Shaping a nanobody against a bacterial helix-turn-helix protein

A phenylalanine near the end of the target chain offered its ring to the binder, on a largely helical surface of mixed greasy and polar side chains. The target was a bacterial helix-turn-helix conjugative transposon-like domain-containing protein, and the binder was a nanobody. All structures and changes in binding were computed, not measured.

Target sequence: MKNNRLLPYETIVQAASGEPEAVGTVLQYYRRRIQCAARVNGRIDQDTEDYITQTLLTAIFKFRFGR

Starting nanobody, numbered sequentially along the chain: QVQLQESGGGLVQPGGSLRLSCAASGFNFGFYVMYWVRQAPEKGLEWVSTISPDGSYTYYKDSVKGRFTVSRDNAKNTLYLQMNSLKPEDAAQYYCAKYSASGIYDSSNLLSGLYRGQGTQVTVSS

Computed backbone of the complex, before any changes:
């Protein structure tokens, strides 16, 4: 199934400022990709899912509205 | 087993200070974004502060910015909240919280989906 909905830029900016609802929206948007990447032997590995998710959160927090 | 143990709460007069601590165990603390959230008796959960895994980025609810400071010591698996210039509206049960994949994806609200400790009570009275 294709995900045709793009995250609004404003949601990404709010998530980068630590706003919890925006963080939640970003995580749910990437949920399927994160779970796909966390698959080990055909099953979602919880430790891998948590690692990938926290890596994404770290990247969001380092995001700055650019120059 | 994941455990978060908050401490350092108490009774303080307006304008006073408290330092909360949260001892973490059962997970790789240094890899997790950590949160402080609070709940007053007549309100839902309220976000207070967020800190990145290495501590390099900190975020605050507007009403506490400049008064509260979040920090972490990853060598000691401990999260801190320094609260200065406390006001009556800051009185609440304070929780440290961590990301939980199952909680976040099963919840309609990030705050309610976080894994929280038992909390520590902060009371501010004139």
């Amino acid at each position: 199934m294709k995900n045709n909905r793009l995250l609004p830029y404003e949601t990404i900016v709010q998530a980068a400022s630590g706003e919890p609802e925006a963080v939640g929206t970003v995580l749910q948007y990437y949920r399927r990709r994160i779970q796909c990447a966390a698959r080990v032997n055909g099953r979602i590995d919880q430790d891998t899912e948590d690692y990938i998710t926290q890596t994404l959160l770290t990247a969001i927090f380092k995001f700055r509205f650019g120059r | 087993q994941v455990q978060l143990q908050e401490s350092g709460g108490g009774l303080v007069q307006p304008g006073g200070s408290l330092r909360l601590s949260c001892a973490a165990s059962g997970f790789n603390f240094g890899f997790y974004v950590m949160y402080w959230v609070r709940q007053a008796p007549e309100k839902g959960l309220e976000w207070v502060s967020t800190i990145s895994p290495d501590g390099s980025y900190t975020y605050y609810k507007d009403s506490v910015k400049g008064r509260f400071t979040v920090s972490r010591d990853n060598a000691k698996n401990t999260l801190y909240l320094q609260m200065n210039s406390l006001k009556p509206e800051d009185a609440a049960q304070y929780y440290c919280a961590k990301y939980s994949a199952s909680g976040i994806y099963d919840s309609s609200n990030l705050l309610s989906g976080l894994y929280r400790g038992q909390g520590t009570q902060v009371t501010v009275s004139s």

That phenylalanine, target F61, initially lay against binder V33, T50 and Y59. The binder's CDR1 loop also met target Y51 and Q54, while CDR3 covered a stretch from target P20 to R31. Each design was made from the parent sequence, meaning the best one up to that point.

1. The first design combined V33→K in CDR1 with Y99→W and I104→L in CDR3. V33 had rested on target F61 and hydrogen-bonded to Q54 through its backbone, Y99 had met target L27, T53 and Q54, and I104 had grazed target L27 and Q28. The mutant's predicted binding was diminished. No reliable pose emerged, but a charge beside the phenylalanine or a bulkier ring against the helices may have been hard to accommodate.

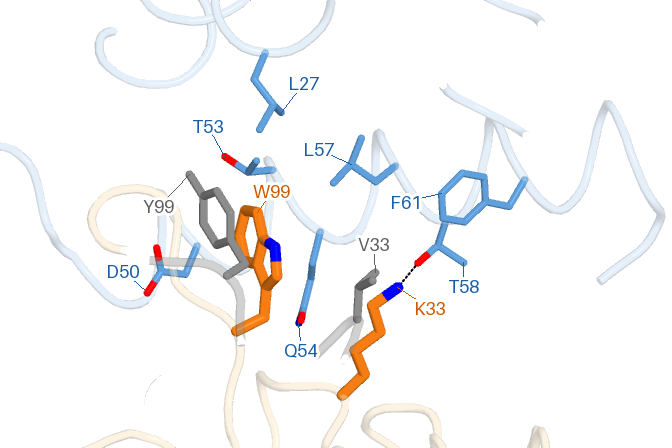
Y99→W and V33→K near target L27, Q54 and F61, with old side chains gray, new ones orange and target residues blue. The close-ups each come from a single predicted structure, whose polar contacts are dashed; the discussion ignores those that don't recur across predictions.

2. Y32→F removed the hydroxyl from a CDR1 ring that had leaned on target Q54. With this mutation, the binder's modelled hold tightened, and the design became the parent sequence. F32 lay against both target D50 and Q54, and binder I104 settled onto target L27, although binder Y57 left target R64 and Y105 lost a hydrogen bond. The less polar ring perhaps fitted more easily along the helix.

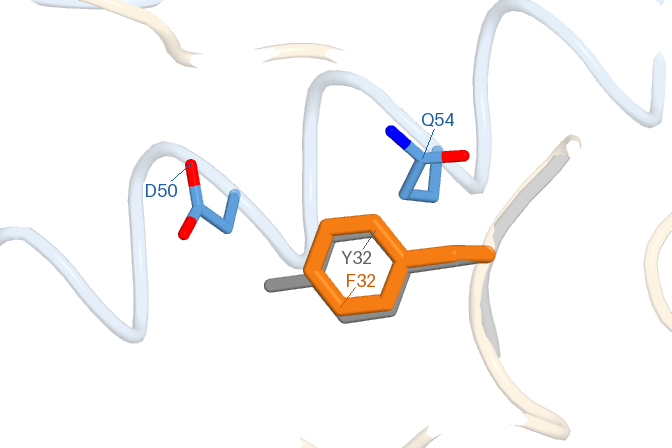
Y32→F beside target D50 and Q54.

3. Y57→K in CDR2 came with A101→Y, S107→L and L111→Q in CDR3. Y57 had contacted target F61 and K62, A101 had brushed target Q46 and E49, S107 had skimmed target Q28, and L111 had covered target P20. Taken together, the mutations appeared to disfavor predicted binding strongly. The complex could not be modelled with confidence. Possible causes included lysine facing lysine, crowding at position 101 and the loss of a greasy partner for the proline.

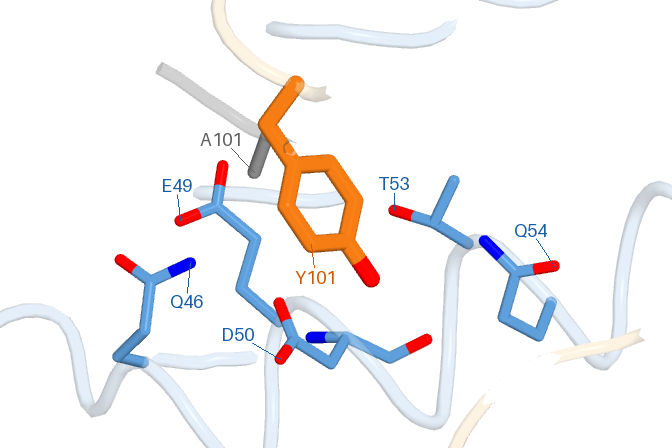
A101→Y near target Q46, E49, D50 and T53.

4. I104→L changed the branching of a CDR3 residue that had touched target L27 and made a backbone hydrogen bond to Q28. The mutant's predicted binding was roughly preserved, and the parent sequence stayed. L104 sat against target G24 and L27 without that bond, suggesting that either greasy side chain could serve here.

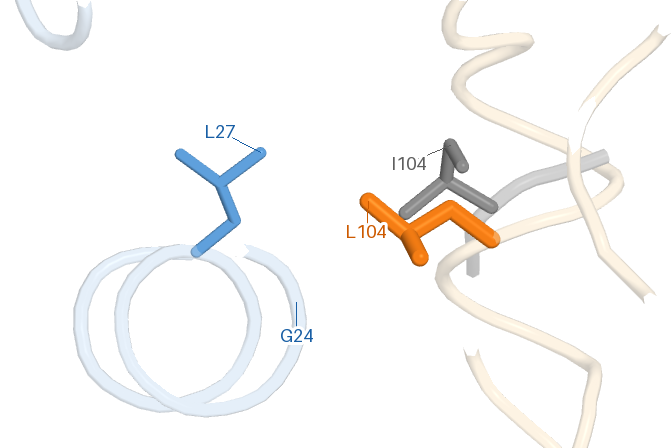
I104→L beside target G24 and L27.

5. This design made F32→Y, Y57→N, Y99→L and Y105→W. On the target, F32 had met D50 and Q54, Y57 had met F61 and K62, Y99 had met V23, L27 and L57, and Y105 had lain along L27, Q28 and R31. With these mutations, the computed hold tightened, and all were carried forward. W105 kept those neighbors, reached target I34 and hydrogen-bonded to E49. L99 rested on target T53, binder Y32 and the A101 backbone bonded to target D50, and N57 had no stable partner. Tryptophan's broad ring and NH donor plausibly suited this partly greasy, partly charged patch, though its contribution was not isolated.

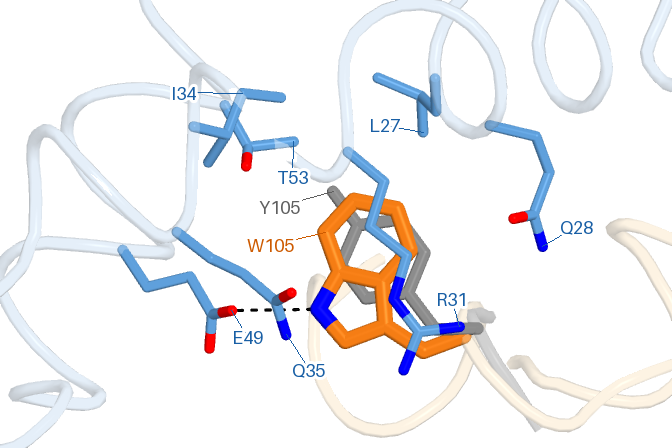
Y105→W among target L27, Q28, R31, I34 and E49.

6. S102→N, I104→S and W105→Y all fell in CDR3. S102 and I104 had only grazed target Q46 and Q28, respectively, whereas W105 had spanned target L27, Q28, R31, I34 and E49. As a set, the mutations appeared to disfavor modelled binding heavily. N102 gained a hydrogen bond to target Q46, but Y105 held only R31. The new polar contact probably could not repay the lost nonpolar surface.

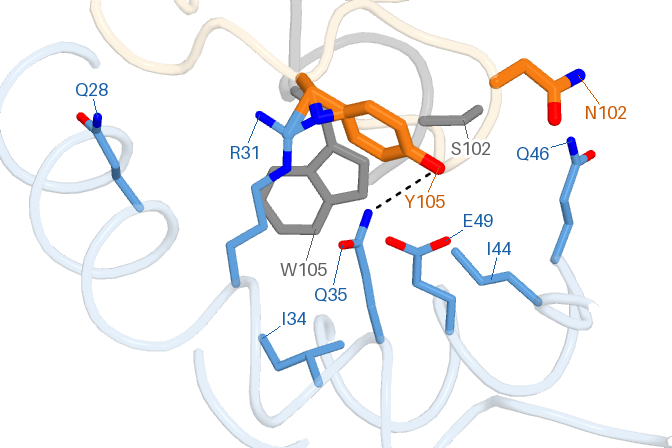
W105→Y and S102→N near target R31, I34, Q46 and E49.

7. Next came L99→V, I104→G, W105→Y and L111→Y. L99 had rested on target T53 and L111 on target P20, while I104 had skimmed target Q28 and W105 had filled its patch around target R31. The mutant's predicted binding was greatly diminished. Y111 reached target E21 as well as P20, but V99 made only glancing contact, G104 made none that lasted, and Y105 kept just target L27. Shrinking several CDR3 side chains likely left the interface underfilled.

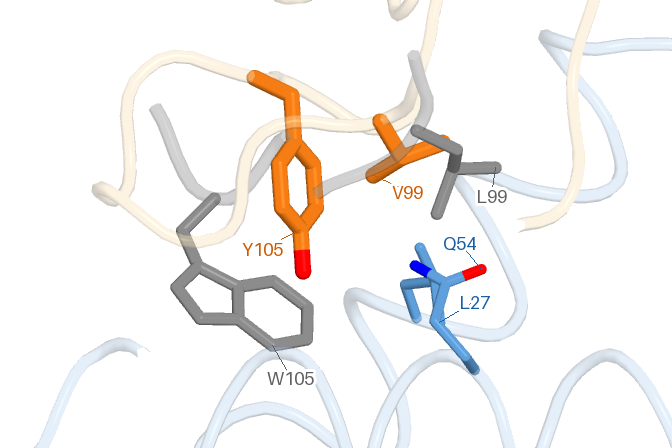
W105→Y and L99→V near target L27 and Q54, with the old binder laid onto the new pose.

8. S52→D and S56→L in CDR2 joined D106→Y in CDR3, all at positions without a regular target partner. With these mutations, the expected hold loosened. D52 brushed target T58, Y106 brushed target R31, L56 stayed free, and framework W47 picked up target F61. These contacts did not explain the decline.

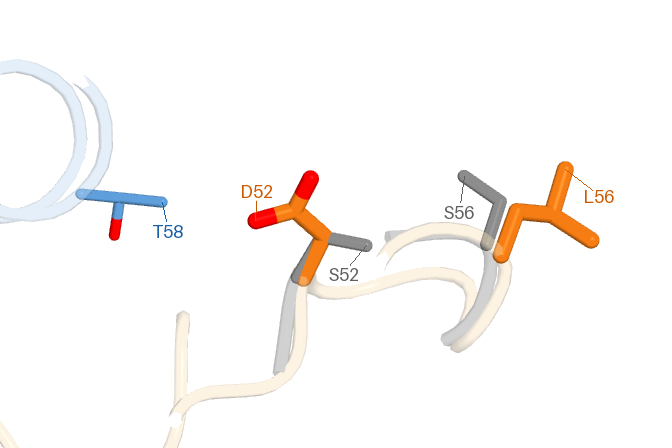
S52→D and S56→L with target T58, the old binder superimposed on the new pose.

9. I104→G and S112→N altered CDR3, where I104 had lightly touched target Q28 and S112 had made no lasting contact. Together, they appeared to disfavor predicted binding sharply. Neither new residue engaged the target, and binder W105 lost target I34 and its hydrogen bond to E49. Glycine may have made the loop too flexible to seat the neighboring tryptophan, although S112→N could also have contributed.

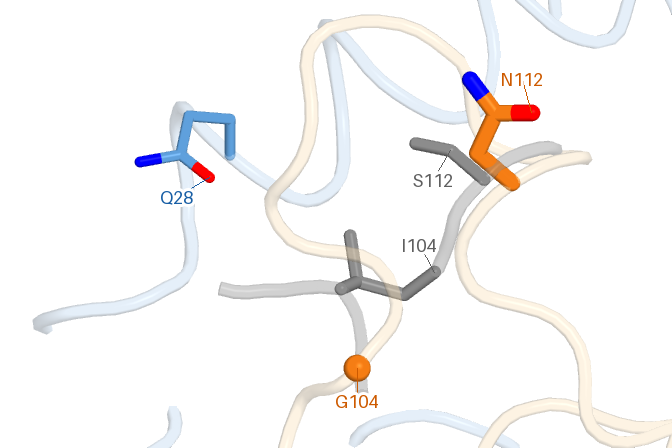
I104→G and S112→N with target Q28.

10. G30→S in CDR1 accompanied S102→Q and I104→L. G30 had lacked a stable partner, and S102 and I104 had just reached target Q46 and Q28, respectively. The mutant's computed binding was enhanced, making it the parent sequence. L104 lay on target L27 and Q28 and bonded to Q28 through its backbone, Q102 skirted target Q46, E49 and D50, and S30 stayed free. Binder P53 gained target T58, while binder A101 replaced Y32 against target D50. Since I104→L alone had been neutral earlier, the gain may have depended on its companions or on the changed parent sequence.

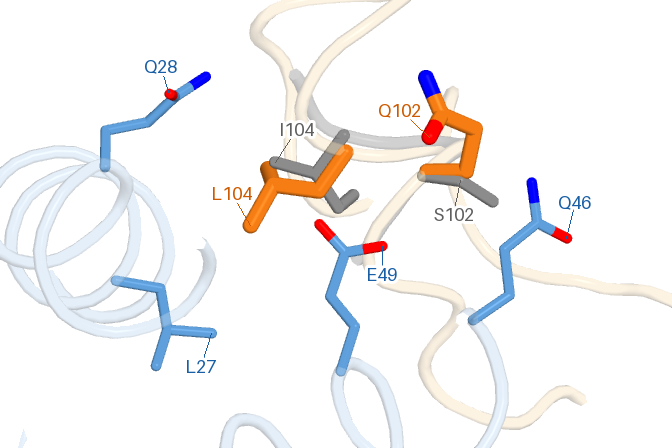
I104→L and S102→Q near target L27, Q28, Q46 and E49.

11. Y32→N was paired with A101→V. Y32 had leaned on target Q54, and A101 had nestled among target E49, D50 and T53, its backbone bonded to D50. With this pair, the modelled hold loosened greatly. N32 added a hydrogen bond to target Q54, but binder F31 lost its own, and V101 kept its neighbors without the backbone bond. A branched valine may have pushed the loop away from the helix, though removing the CDR1 ring could have mattered too.

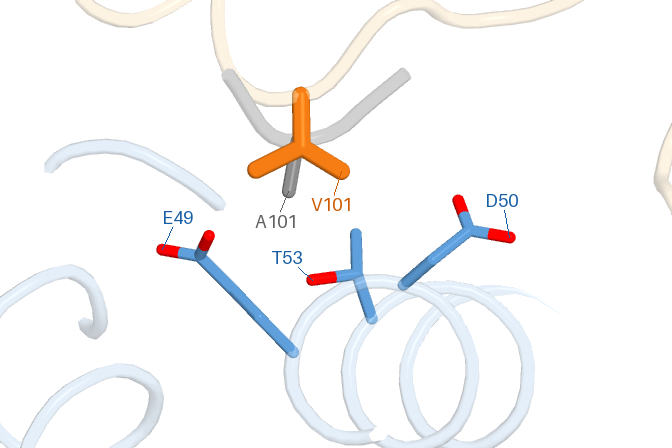
A101→V against target E49, D50 and T53.

12. This design made Y35→F in CDR1 and P53→A in CDR2. Y35 had been in faint contact with target V23, L57 and F61, and P53 had sat on target T58. Taken as a pair, the mutations appeared to disfavor computed binding. F35 grazed only target L57, A53 scarcely reached T58, and binder L99 lost target L57. Trimming these side chains perhaps removed support for the surrounding interface.

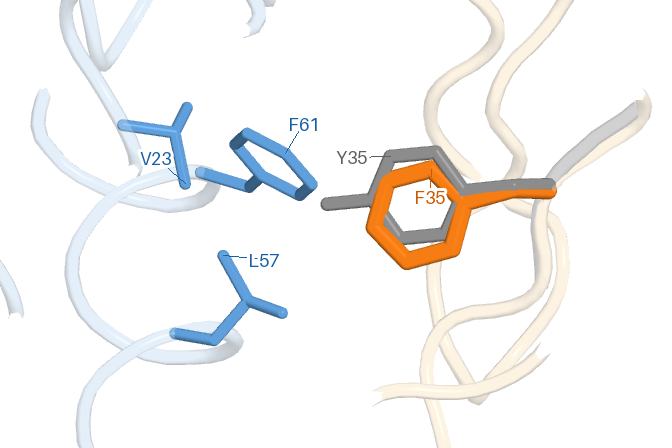
Y35→F near target V23, L57 and F61.

13. Y35→E came with L104→V and L111→P. Y35 had bordered target V23, L57 and F61, L104 had covered target L27 and Q28, and L111 had rested on target P20. The mutant's predicted binding was severely diminished. There was no trustworthy pose to inspect, but an acid beside a greasy patch and a proline constraining CDR3 were both plausible liabilities.

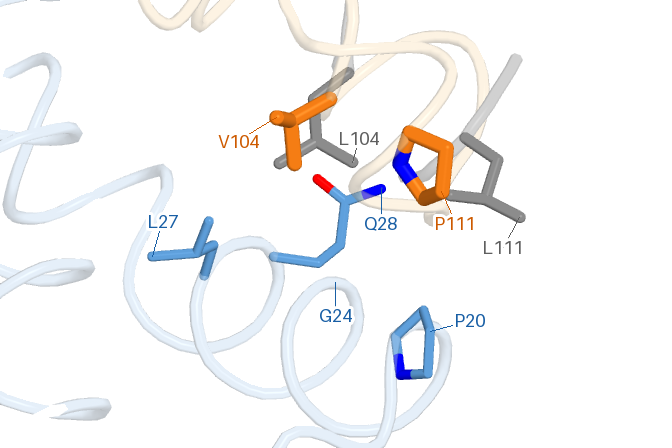
L104→V and L111→P near target P20, L27 and Q28.

14. N57→Y, L99→Y, Q102→S and W105→Y each restored a starting residue. N57 and Q102 had made only light contacts, L99 had met target L27, T53 and L57, and W105 had bridged target L27, Q28, R31, I34 and E49. With these reversions, the predicted hold loosened substantially. Y105 kept the bond to target E49 but lost L27 and I34, and Y99 traded target L57 for Q54. Y57 met target K62, and S102 had no partner. The hydrogen bond at position 105 seemed insufficient without the surrounding nonpolar fit.

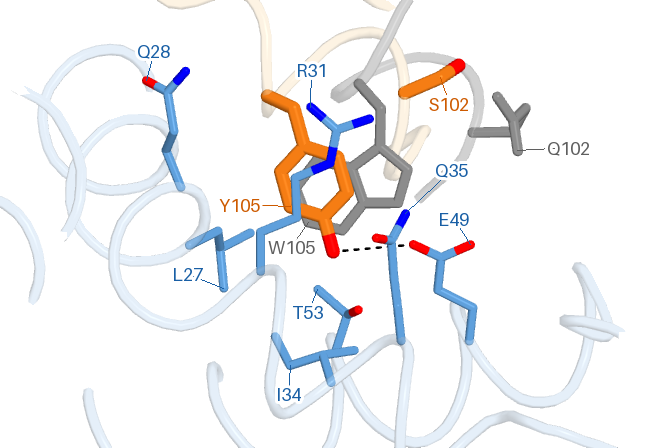
W105→Y and Q102→S near target L27, R31, I34 and E49.

15. F31→N in CDR1 was combined with W105→Y. F31 had lain against target Y51 and Q54, with a backbone bond to Q54, and W105 had occupied its usual patch. Jointly, they appeared to disfavor modelled binding strongly. N31 hardly reached its former partners, and Y105 retained only target Q28 and R31. Lost aromatic surface was the likely cause, but the two positions could not be separated.

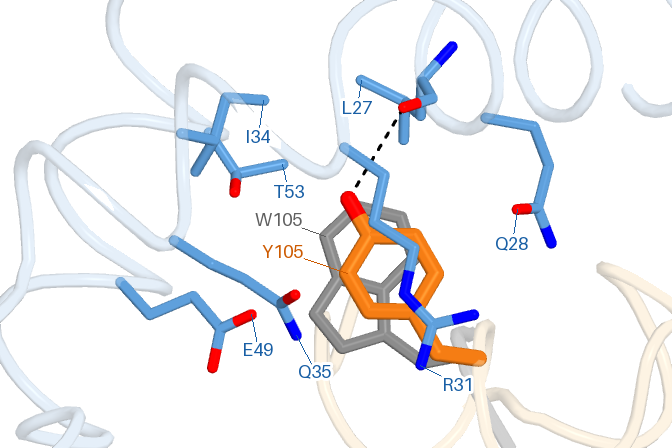
W105→Y among target L27, Q28, R31, I34 and E49.

16. T58→I in CDR2 and N109→S in CDR3 changed binder residues that had no persistent target contact. The mutant's predicted binding was enhanced, and both mutations were kept. I58 remained off the target, and S109 only brushed target E21 and Q28. However, binder N57 now lay on target F61 and bonded to its backbone, while binder Y59 bonded to the backbone of target A16. The benefit was probably indirect, perhaps because isoleucine steadied the strand between those two binder residues.

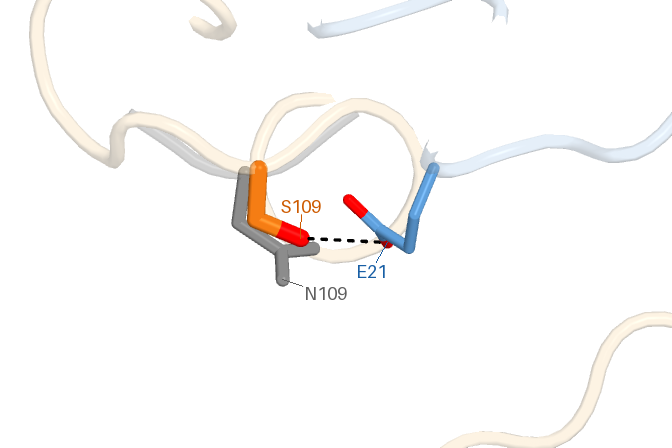
N109→S near target E21.

Design 16 was the best overall, with far better predicted binding than the starting nanobody. It carried G30→S, Y57→N, T58→I, Y99→L, S102→Q, I104→L, Y105→W and N109→S, while position 32 had returned to tyrosine.

Final sequence: QVQLQESGGGLVQPGGSLRLSCAASGFNFSFYVMYWVRQAPEKGLEWVSTISPDGSNIYYKDSVKGRFTVSRDNAKNTLYLQMNSLKPEDAAQYYCAKLSAQGLWDSSSLLSGLYRGQGTQVTVSS

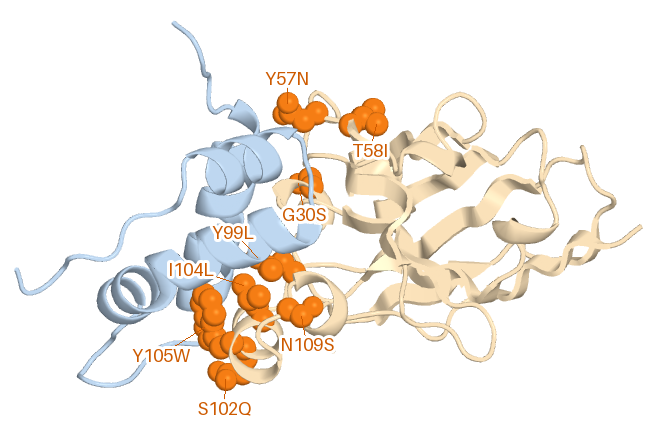
The final complex, with the target pale blue, the binder pale orange and side chains that differ from the start as orange spheres.

The predictions favored a CDR3 that fitted closely around target L27. Binder W105 covered that leucine and reached target I34 while bonding to E49. Every design that returned it to tyrosine fared far worse, though always alongside other mutations. The favored loop also had leucine at 99, leucine or isoleucine at 104, a small alanine at 101 with its backbone bonded to target D50, and leucines at 110 and 111 over target P20.

In the other loops, the best model placed aromatic rings at binder 31 and 32 along the helix bearing target Y51 and Q54. It surrounded target F61 with uncharged binder V33, T50, N57 and Y59, and offered target K62 hydrogen bonds from binder S56 and N57.

The predictions argued, through combined mutations, against charges near target F61, glycine or serine at binder 104, larger residues at 101 and trimming binder Y35 and P53. Overall, they favored snug nonpolar contact with hydrogen bonds added around it.